User: The target is a RelE/StbE family addiction module toxin from Coriobacteriales.

Target sequence: MFEIKVEAQFKVDYKRTMRMHPQLKSEFKAAVAELVAHGSLPAEYGAHELSNPGGNYNGHIDFHLSDGLVDVVVLYLPHKTNPMIRLVRMGTHQELFQGPLG

Starting nanobody, numbered sequentially along its chain: QVQLVESGGGLVQPGGSLRLSCAASGFASAGLTIELMGWFRQAPGQGLEAVAAILILIEMAYYADSVKGRFTISRDNSKNTLYLQMNSLRAEDTAVYYCAASTRATLSLGLDYDYWGQGTLVTVSS

Here is the predicted structure of the unmutated complex.
């Protein structure tokens, strides 16, 4: 069983995103349940590791909600040695990769 | 003043149900944001055992294996109240039940909680 740590910026992202797309809440919770149980997501989520110039999100894993029908990406970071996953960001590609942290 | 107050304990027969409540007060005025709440229990002569926890933001719950399928943790955001619905109660569920809260947003069944209530007694007996 994996612990889930929610980063401060994720809390802001989550509130904004779920206000605009409340229908994604149940799918997101299902994804988190998979992370708690297994530390990873089934293949249908299309999760992949990021390699960003400048290293802001290097080693983070992203996945899309709603098979990409709505532009909502979730970024998470597995702990290297402990069974823990950090929920780091949620939002559109523009919000996550072209903002102040981008 | 920051406070957690449990209620709803009592005597119940095996197979019965109880609902525990935990009222949280004073956190906002103290500048504190509750991120995690949980229920713990302590039977006579035993240590504290985690029962269930809920991560407030995403409404994600964990349960100890001993209570899965029988207990449900929930929260009323408008009343800042945590609940534990306990069904199919057994003698081994007899304990003092404690509500706990943390300002850390880490969903875990560990005991690292900042704030605790005084407890409410649940007795499951014929």
């Amino acid at each position: 069983m994996f612990e889930i740590k929610v980063e401060a910026q994720f809390k802001v992202d989550y509130k904004r995103t779920m206000r605009m797309h409340p229908q994604l809440k149940s799918e997101f919770k299902a994804a988190v349940a998979e992370l708690v149980a297994h530390g990873s997501l089934p293949a249908e989520y299309g999760a992949h590791e990021l390699s960003n110039p400048g290293g802001n999100y290097n080693g983070h894993i992203d996945f899309h909600l709603s098979d990409g029908l709505v532009d909502v990406v979730v970024l998470y970071l597995p702990h290297k040695t402990n069974p823990m996953i950090r929920l780091v960001r949620m939002g559109t590609h523009q919000e996550l990769f072209q903002g102040p942290l981008g | 003043q920051v406070q957690l107050v449990e209620s709803g304990g009592g005597l119940v027969q095996p197979g019965g149900s109880l609902r525990l409540s935990c009222a949280a007060s004073g956190f906002a005025s103290a500048g504190l944001t509750i991120e995690l709440m949980g229920w713990f229990r302590q039977a006579p002569g035993q240590g504290l055992e985690a029962v269930a926890a809920i991560l407030i933001l995403i409404e994600m719950a964990y349960y100890a294996d001993s209570v899965k399928g029988r207990f449900t943790i929930s929260r009323d955001n408008s009343k800042n109240t945590l609940y534990l619905q306990m069904n199919s109660l057994r003698a081994e569920d007899t304990a003092v039940y404690y509500c706990a809260a943390s300002t850390r947003a880490t969903l875990s069944l560990g005991l690292d909680y900042d704030y605790w209530g005084q407890g409410t007694l649940v007795t499951v007996s014929s």

Model: Every structure and outcome here is a computed prediction, not a laboratory measurement.

User: Imagine a candidate that differs only by Y62W. How does its affinity compare?

Model: Predicted affinity is roughly unchanged, so the starting design remains the baseline. In CDR2, Y62 lies against target M1 and V36 and hydrogen-bonds to the backbone of F2. Tryptophan keeps only M1, but binder M60 picks up V36, which may compensate.

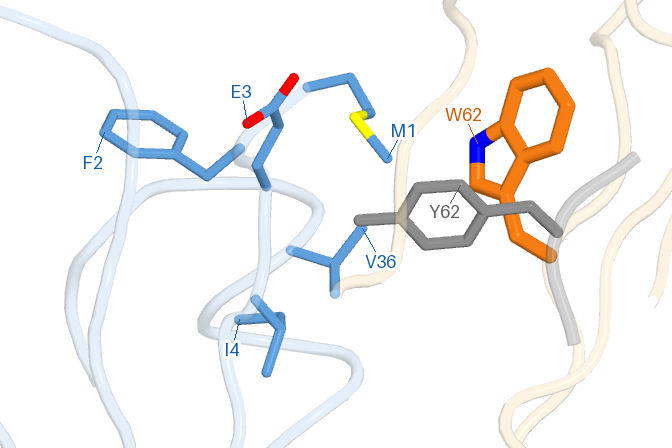
Y62W, with the old side chain gray, the new one orange, and target residues including M1, F2 and V36 blue. Throughout, dashed lines are the polar contacts of just the one model drawn; the text goes by what most predictions agree on, which may be fewer bonds.

User: Which direction does binding move with I58V?

Model: Sharply downward, in the prediction. I58 in CDR2 nestles among target Y14, F28 and V32. Valine is just one carbon smaller, yet the candidate cannot be placed reliably, suggesting that this hydrophobic patch needs filling closely.

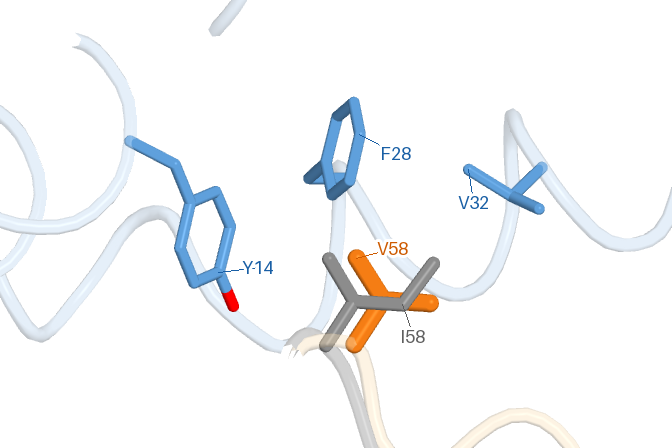
I58V with target Y14, F28 and V32.

User: Does M60R/T106I make a weaker or stronger binder?

Model: A far weaker one is predicted. M60 in CDR2 rests on target V32 and A33, while T106 in CDR3 only grazes the E3 to K5 strand. No convincing complex emerges. Putting a charge on a nonpolar surface may be costly, but neither swap is tested alone.

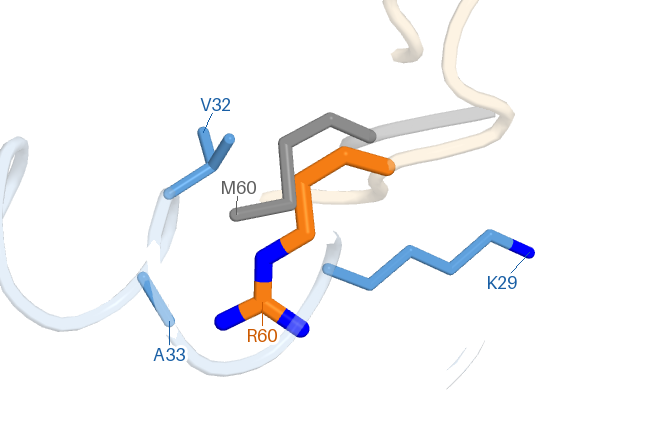
M60R with target K29, V32 and A33.

User: I'm deciding whether to order I58R/T106R. Does it bind better or worse?

Model: Much worse, by prediction, with no dependable binding position. Arginine at 58 would bring a charge into the target's Y14, F28 and V32 patch. That is a plausible cause, though the swap at 106 may contribute.

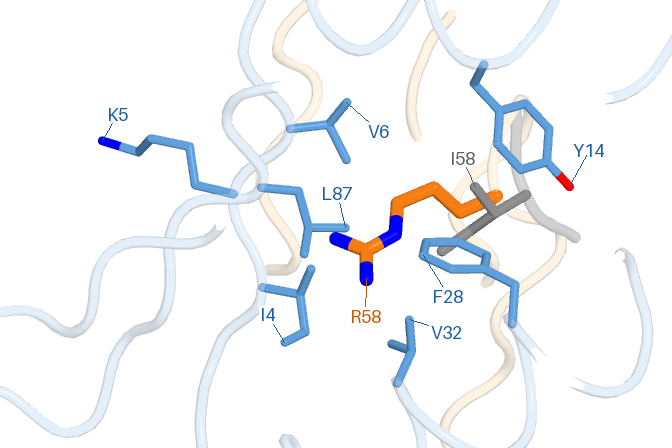
I58R laid onto the earlier design's pose, with target residues including Y14, F28 and V32.

User: Is binding gained or reduced with M60L/T106E?

Model: Predicted binding is gained, and this becomes the baseline. L60 keeps target V32 and trades A33 for I4 and V36. E106 lies against target K5, albeit near the like-charged E3. Binder L55 and L107 pick up target I4 and M1 respectively, while binder E59 and S108 lose hydrogen bonds. Broader hydrophobic contact may outweigh those losses, but the credit cannot be divided between the swaps.

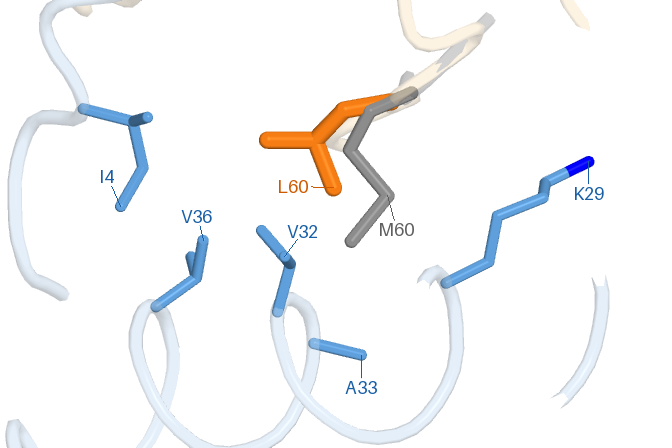
M60L with target I4, K29, V32, A33 and V36.

User: How would affinity compare with L55Y/E106Y/L107Y?

Model: It is predicted to be lower. In CDR2, L55 sits against target I4, which tyrosine only brushes. Y106 exchanges target K5 for E3 and M84, and Y107 keeps its backbone bond while moving from target M1 to I4 and V6. Binder L60 also loses I4, and binder E59 loses the baseline's salt bridges to target K25 and K29. The new aromatic contacts apparently do not compensate.

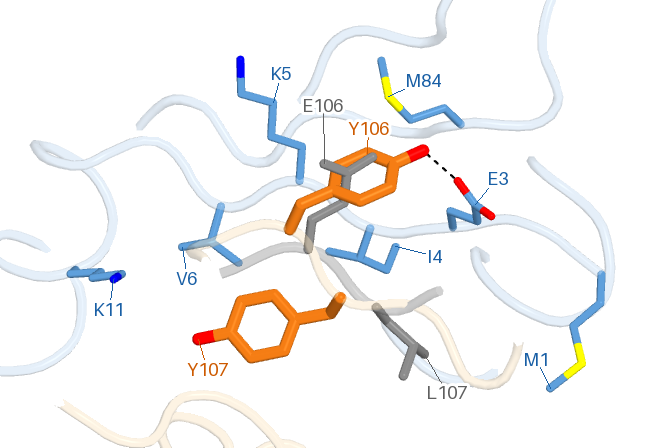
E106Y/L107Y with target residues including M1, E3, I4, K5, V6 and M84.

User: Which way does A105N move binding?

Model: Downward, as modelled. A105 in CDR3 pairs its backbone with target V6 and also fits against that residue. Asparagine keeps the hydrogen bond but loses the close fit, and binder L55 leaves target I4. In this setting, the larger side chain seems to loosen the strand contact.

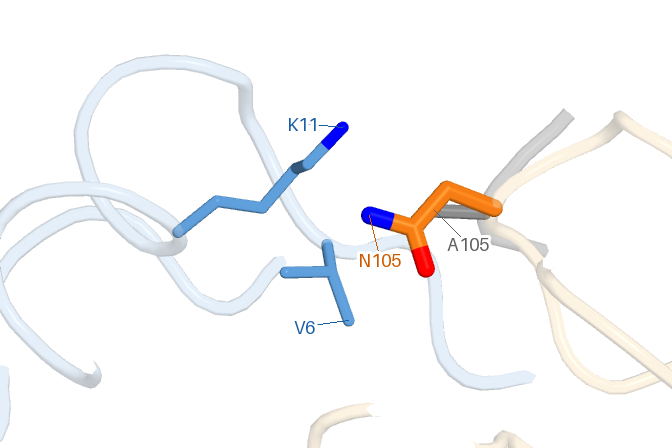
A105N with target V6 and K11.

User: Is E35L/E106G/L107N a weaker or stronger binder?

Model: It is expected to be far weaker, and no reliable complex forms. The swaps remove the salt bridge from E35 in CDR1 to target K11, along with the side chains that meet target K5 and M1. Glycine might also slacken CDR3. Any of these could matter.

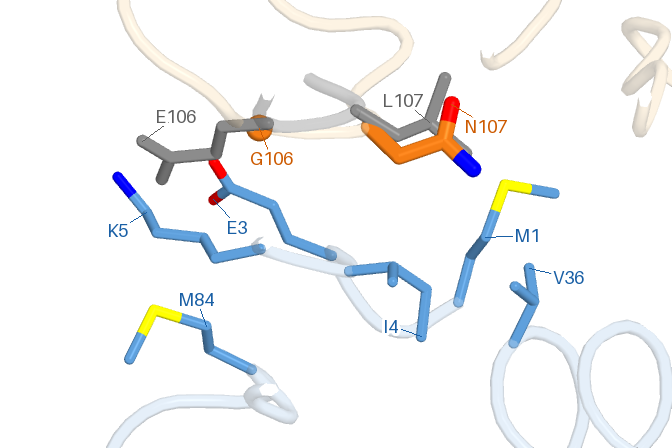
E106G/L107N with target residues including M1, E3, I4 and K5.

User: If I order L55H, should I expect better or worse binding?

Model: Worse; predicted binding drops steeply. Histidine replaces leucine's nonpolar contact with target I4 by a hydrogen bond to its backbone. Meanwhile, binder A105 loses its hold on target V6, and binder E106 leaves target K5. The new bond seems to come at the expense of CDR3's strand pairing.

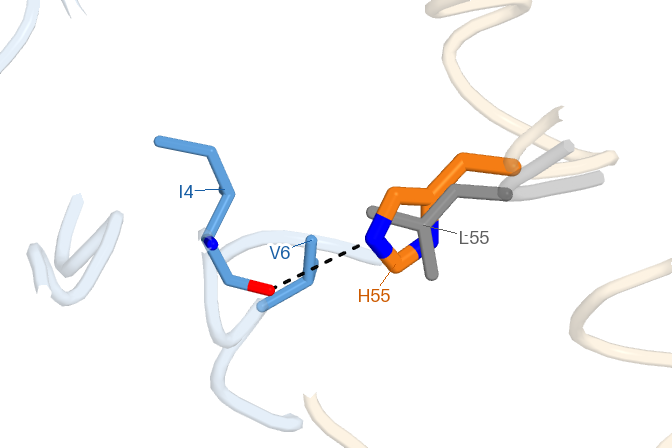
L55H with target I4 and V6.

User: Does E35Y/Y62L gain or reduce binding?

Model: It reduces predicted binding. Y35 touches target K11 but cannot form glutamate's salt bridge, and position 62 moves from target M1 to V36. The binder shifts, and its E59 salt bridges and L55 contact disappear. Lost charge pairing is a possible cause, though this candidate cannot separate the swaps.

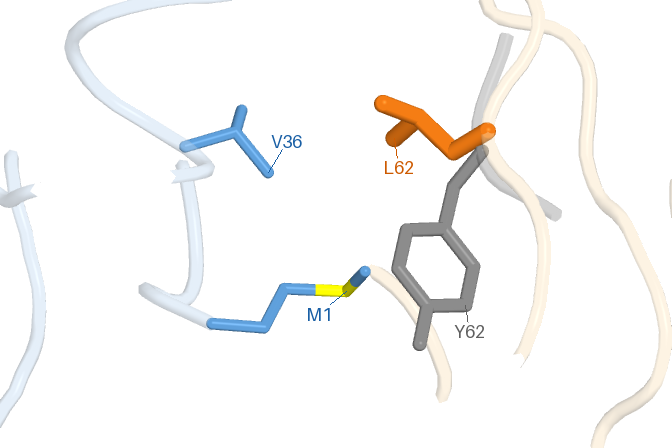
Y62L with target M1 and V36.

User: Suppose the baseline carries L55N/A105S/D112N. How does affinity compare?

Model: Computed affinity is lower. N55 loses target I4, and S105 gives up backbone pairing with target V6 for a hydrogen bond to K11. Binder position 112 has no lasting contact either way. Binder L60 also loses target I4 and V36, so the polar swaps may together erode the hydrophobic fit.

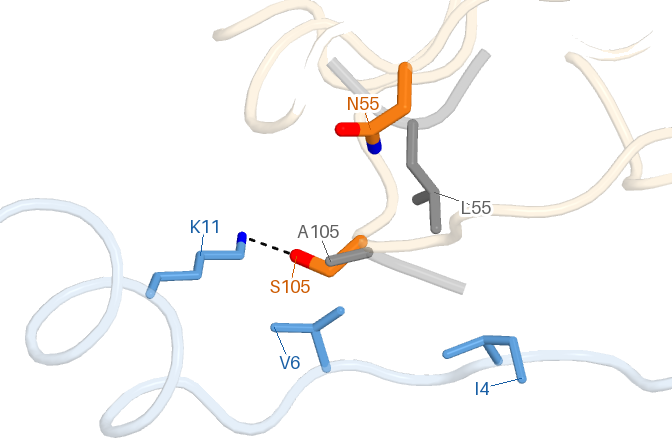
L55N/A105S with target I4, V6 and K11.

User: Where does binding go with S108G?

Model: Nowhere; the prediction stays flat and the baseline stands. Serine and glycine at this CDR3 position both merely skim target E3, so the side chain appears dispensable. Contacts change at binder L55 and E59 without a clear net effect.

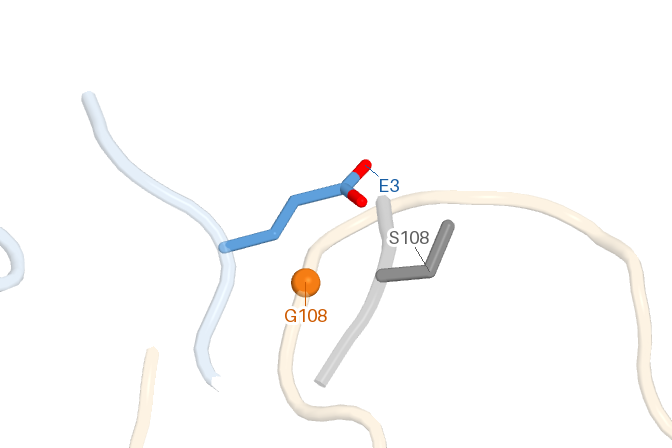
S108G with target E3.

User: Does L55V weaken or strengthen binding?

Model: It is predicted to weaken it. Valine no longer reaches target I4, while binder A105 and L107 lose target V6 and M1 respectively. Being nonpolar seems insufficient here, and leucine's length may help seat CDR3.

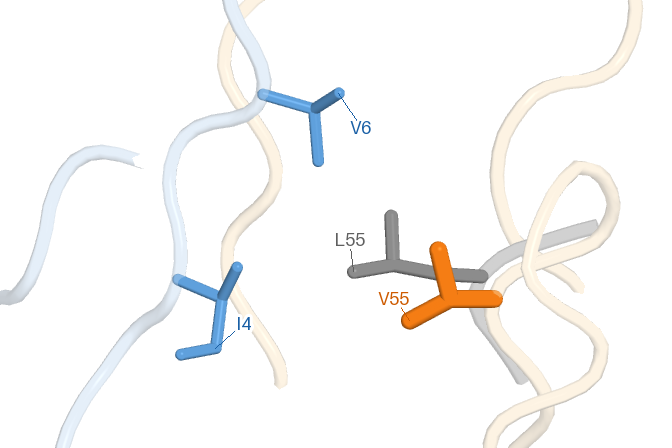
L55V with target I4 and V6.

User: I'm considering E35F/Y62F. Does it bind better or worse?

Model: Far worse, according to the prediction. F35 lies against target K11 without a salt bridge, and F62 trades target M1 for V36. Binder E59 loses its salt bridges and binder L55 leaves target I4. Again a candidate lacking E35 suffers, though that swap is not isolated.

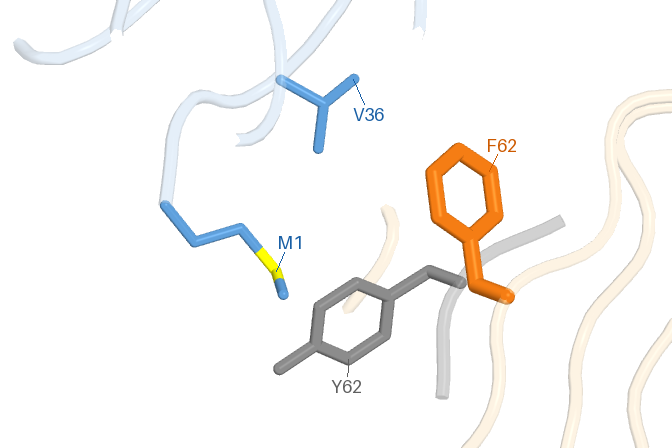
Y62F with target M1 and V36.

User: Is binding gained or reduced with Y62L alone?

Model: Gained, as modelled, making this the baseline. Leucine leaves target M1 for V36, where a compact aliphatic side chain may fit well. Binder E59 trades its salt bridge with target K29 for a backbone hydrogen bond, and binder S108 settles against target E3, although binder L55 and L60 lose target I4. This points to E35Y as the liability in E35Y/Y62L.

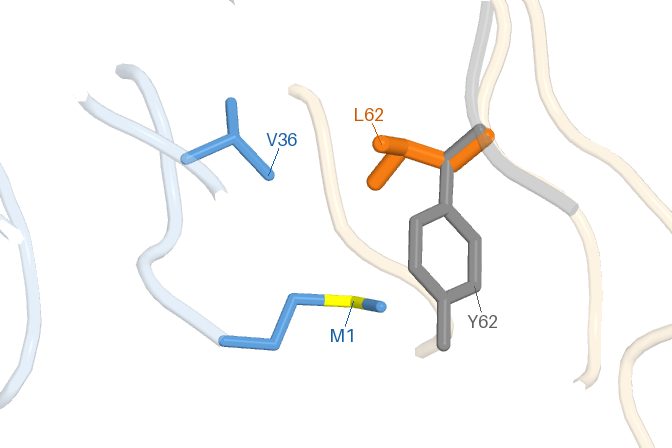
Y62L with target M1 and V36.

User: Imagine adding A28S/A105N/S108G. How does affinity compare?

Model: Predicted affinity is higher, and all three swaps join the baseline. Position 28 in CDR1 has no persistent target contact before or after. N105 retains alanine's backbone bond and, this time, its close fit with target V6, while G108 largely lets go of target E3. These contacts do not explain the gain.

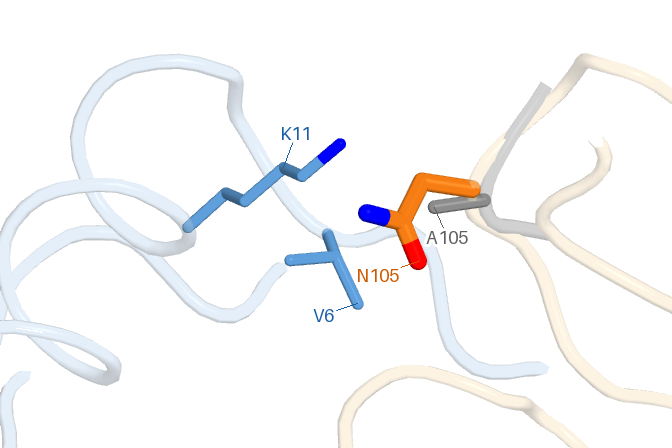
A105N with target V6 and K11.

User: Which direction does binding move with the reversal N105A?

Model: It stays level in the prediction, so the baseline keeps N105. Both residues pair with and lie against target V6. Asparagine therefore seems unnecessary for the preceding gain.

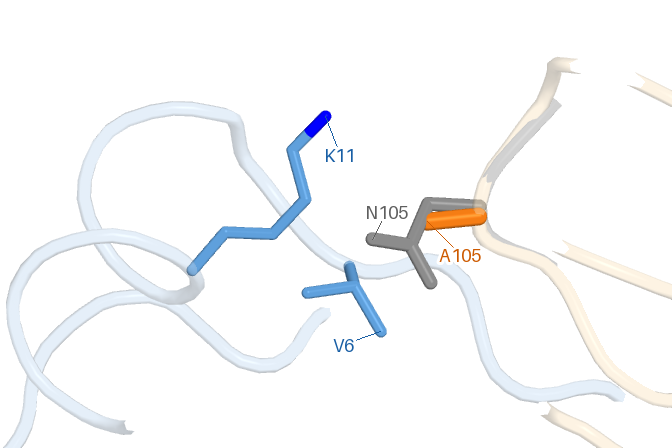
N105A with target V6 and K11.

User: Does L55K/E106H make a weaker or stronger binder?

Model: A much weaker one is expected, with no trustworthy placement on the target. In the baseline, L55 only grazes target V6 and E106 meets target K5. Lysine would put a charge beside nonpolar strand residues, and histidine removes a negative charge near K5. Either may be responsible.

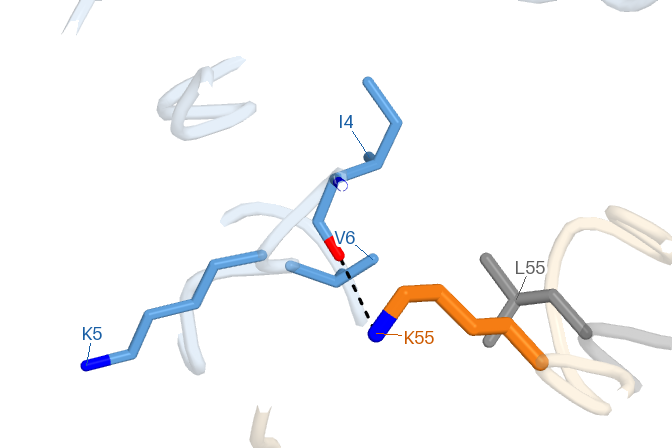
L55K with target I4, K5 and V6.

User: Which design is best overall?

Model: The one carrying A28S/M60L/Y62L/A105N/T106E/S108G. It is predicted to bind far better than the start, with a confidently modelled interface.

Its sequence: QVQLVESGGGLVQPGGSLRLSCAASGFSSAGLTIELMGWFRQAPGQGLEAVAAILILIELALYADSVKGRFTISRDNSKNTLYLQMNSLRAEDTAVYYCAASTRNELGLGLDYDYWGQGTLVTVSS

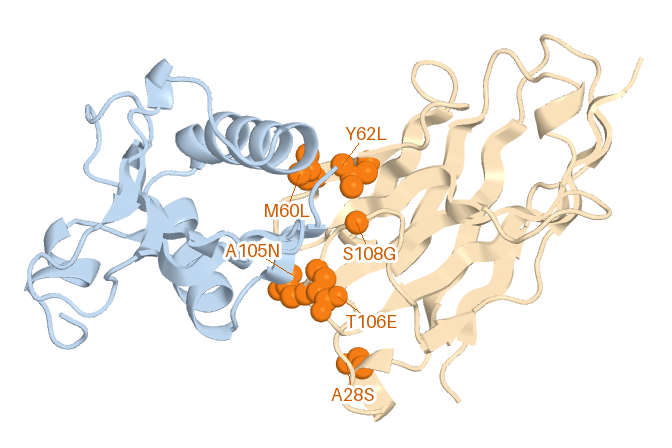
The whole final complex, with the target pale blue, the binder pale orange and the side chains that differ from the start as orange spheres.

User: What does this target want from a binder?

Model: The predictions favor aliphatic CDR2 side chains against the target's helices. Binder L57 meets target K11, Y14 and K15, and binder I58 fills the patch at target Y14, F28 and V32. Leucines at 60 and 62 cover target K29, V32, A33 and V36. On the polar side, they favor binder E35 forming a salt bridge with target K11, and the best design also has a backbone hydrogen bond between binder E59 and target K29.

They also favor CDR3 running along the target's strand, with the backbones of binder 105 and 107 bonded to target V6 and I4. Binder E106, L109 and L111 add contacts with target K5, M1 and E3 respectively. Alanine serves at 105, as does asparagine in the final setting, and 108 tolerates serine or glycine. Leucine is preferred at 55, even where its direct contact is slight.

The predictions argue against shortening I58 or L55, and against trading strand pairing for a side-chain hydrogen bond. With less certainty, because those swaps come in combinations, they also disfavor removing E35's charge or placing positive charges at binder 55, 58 or 60.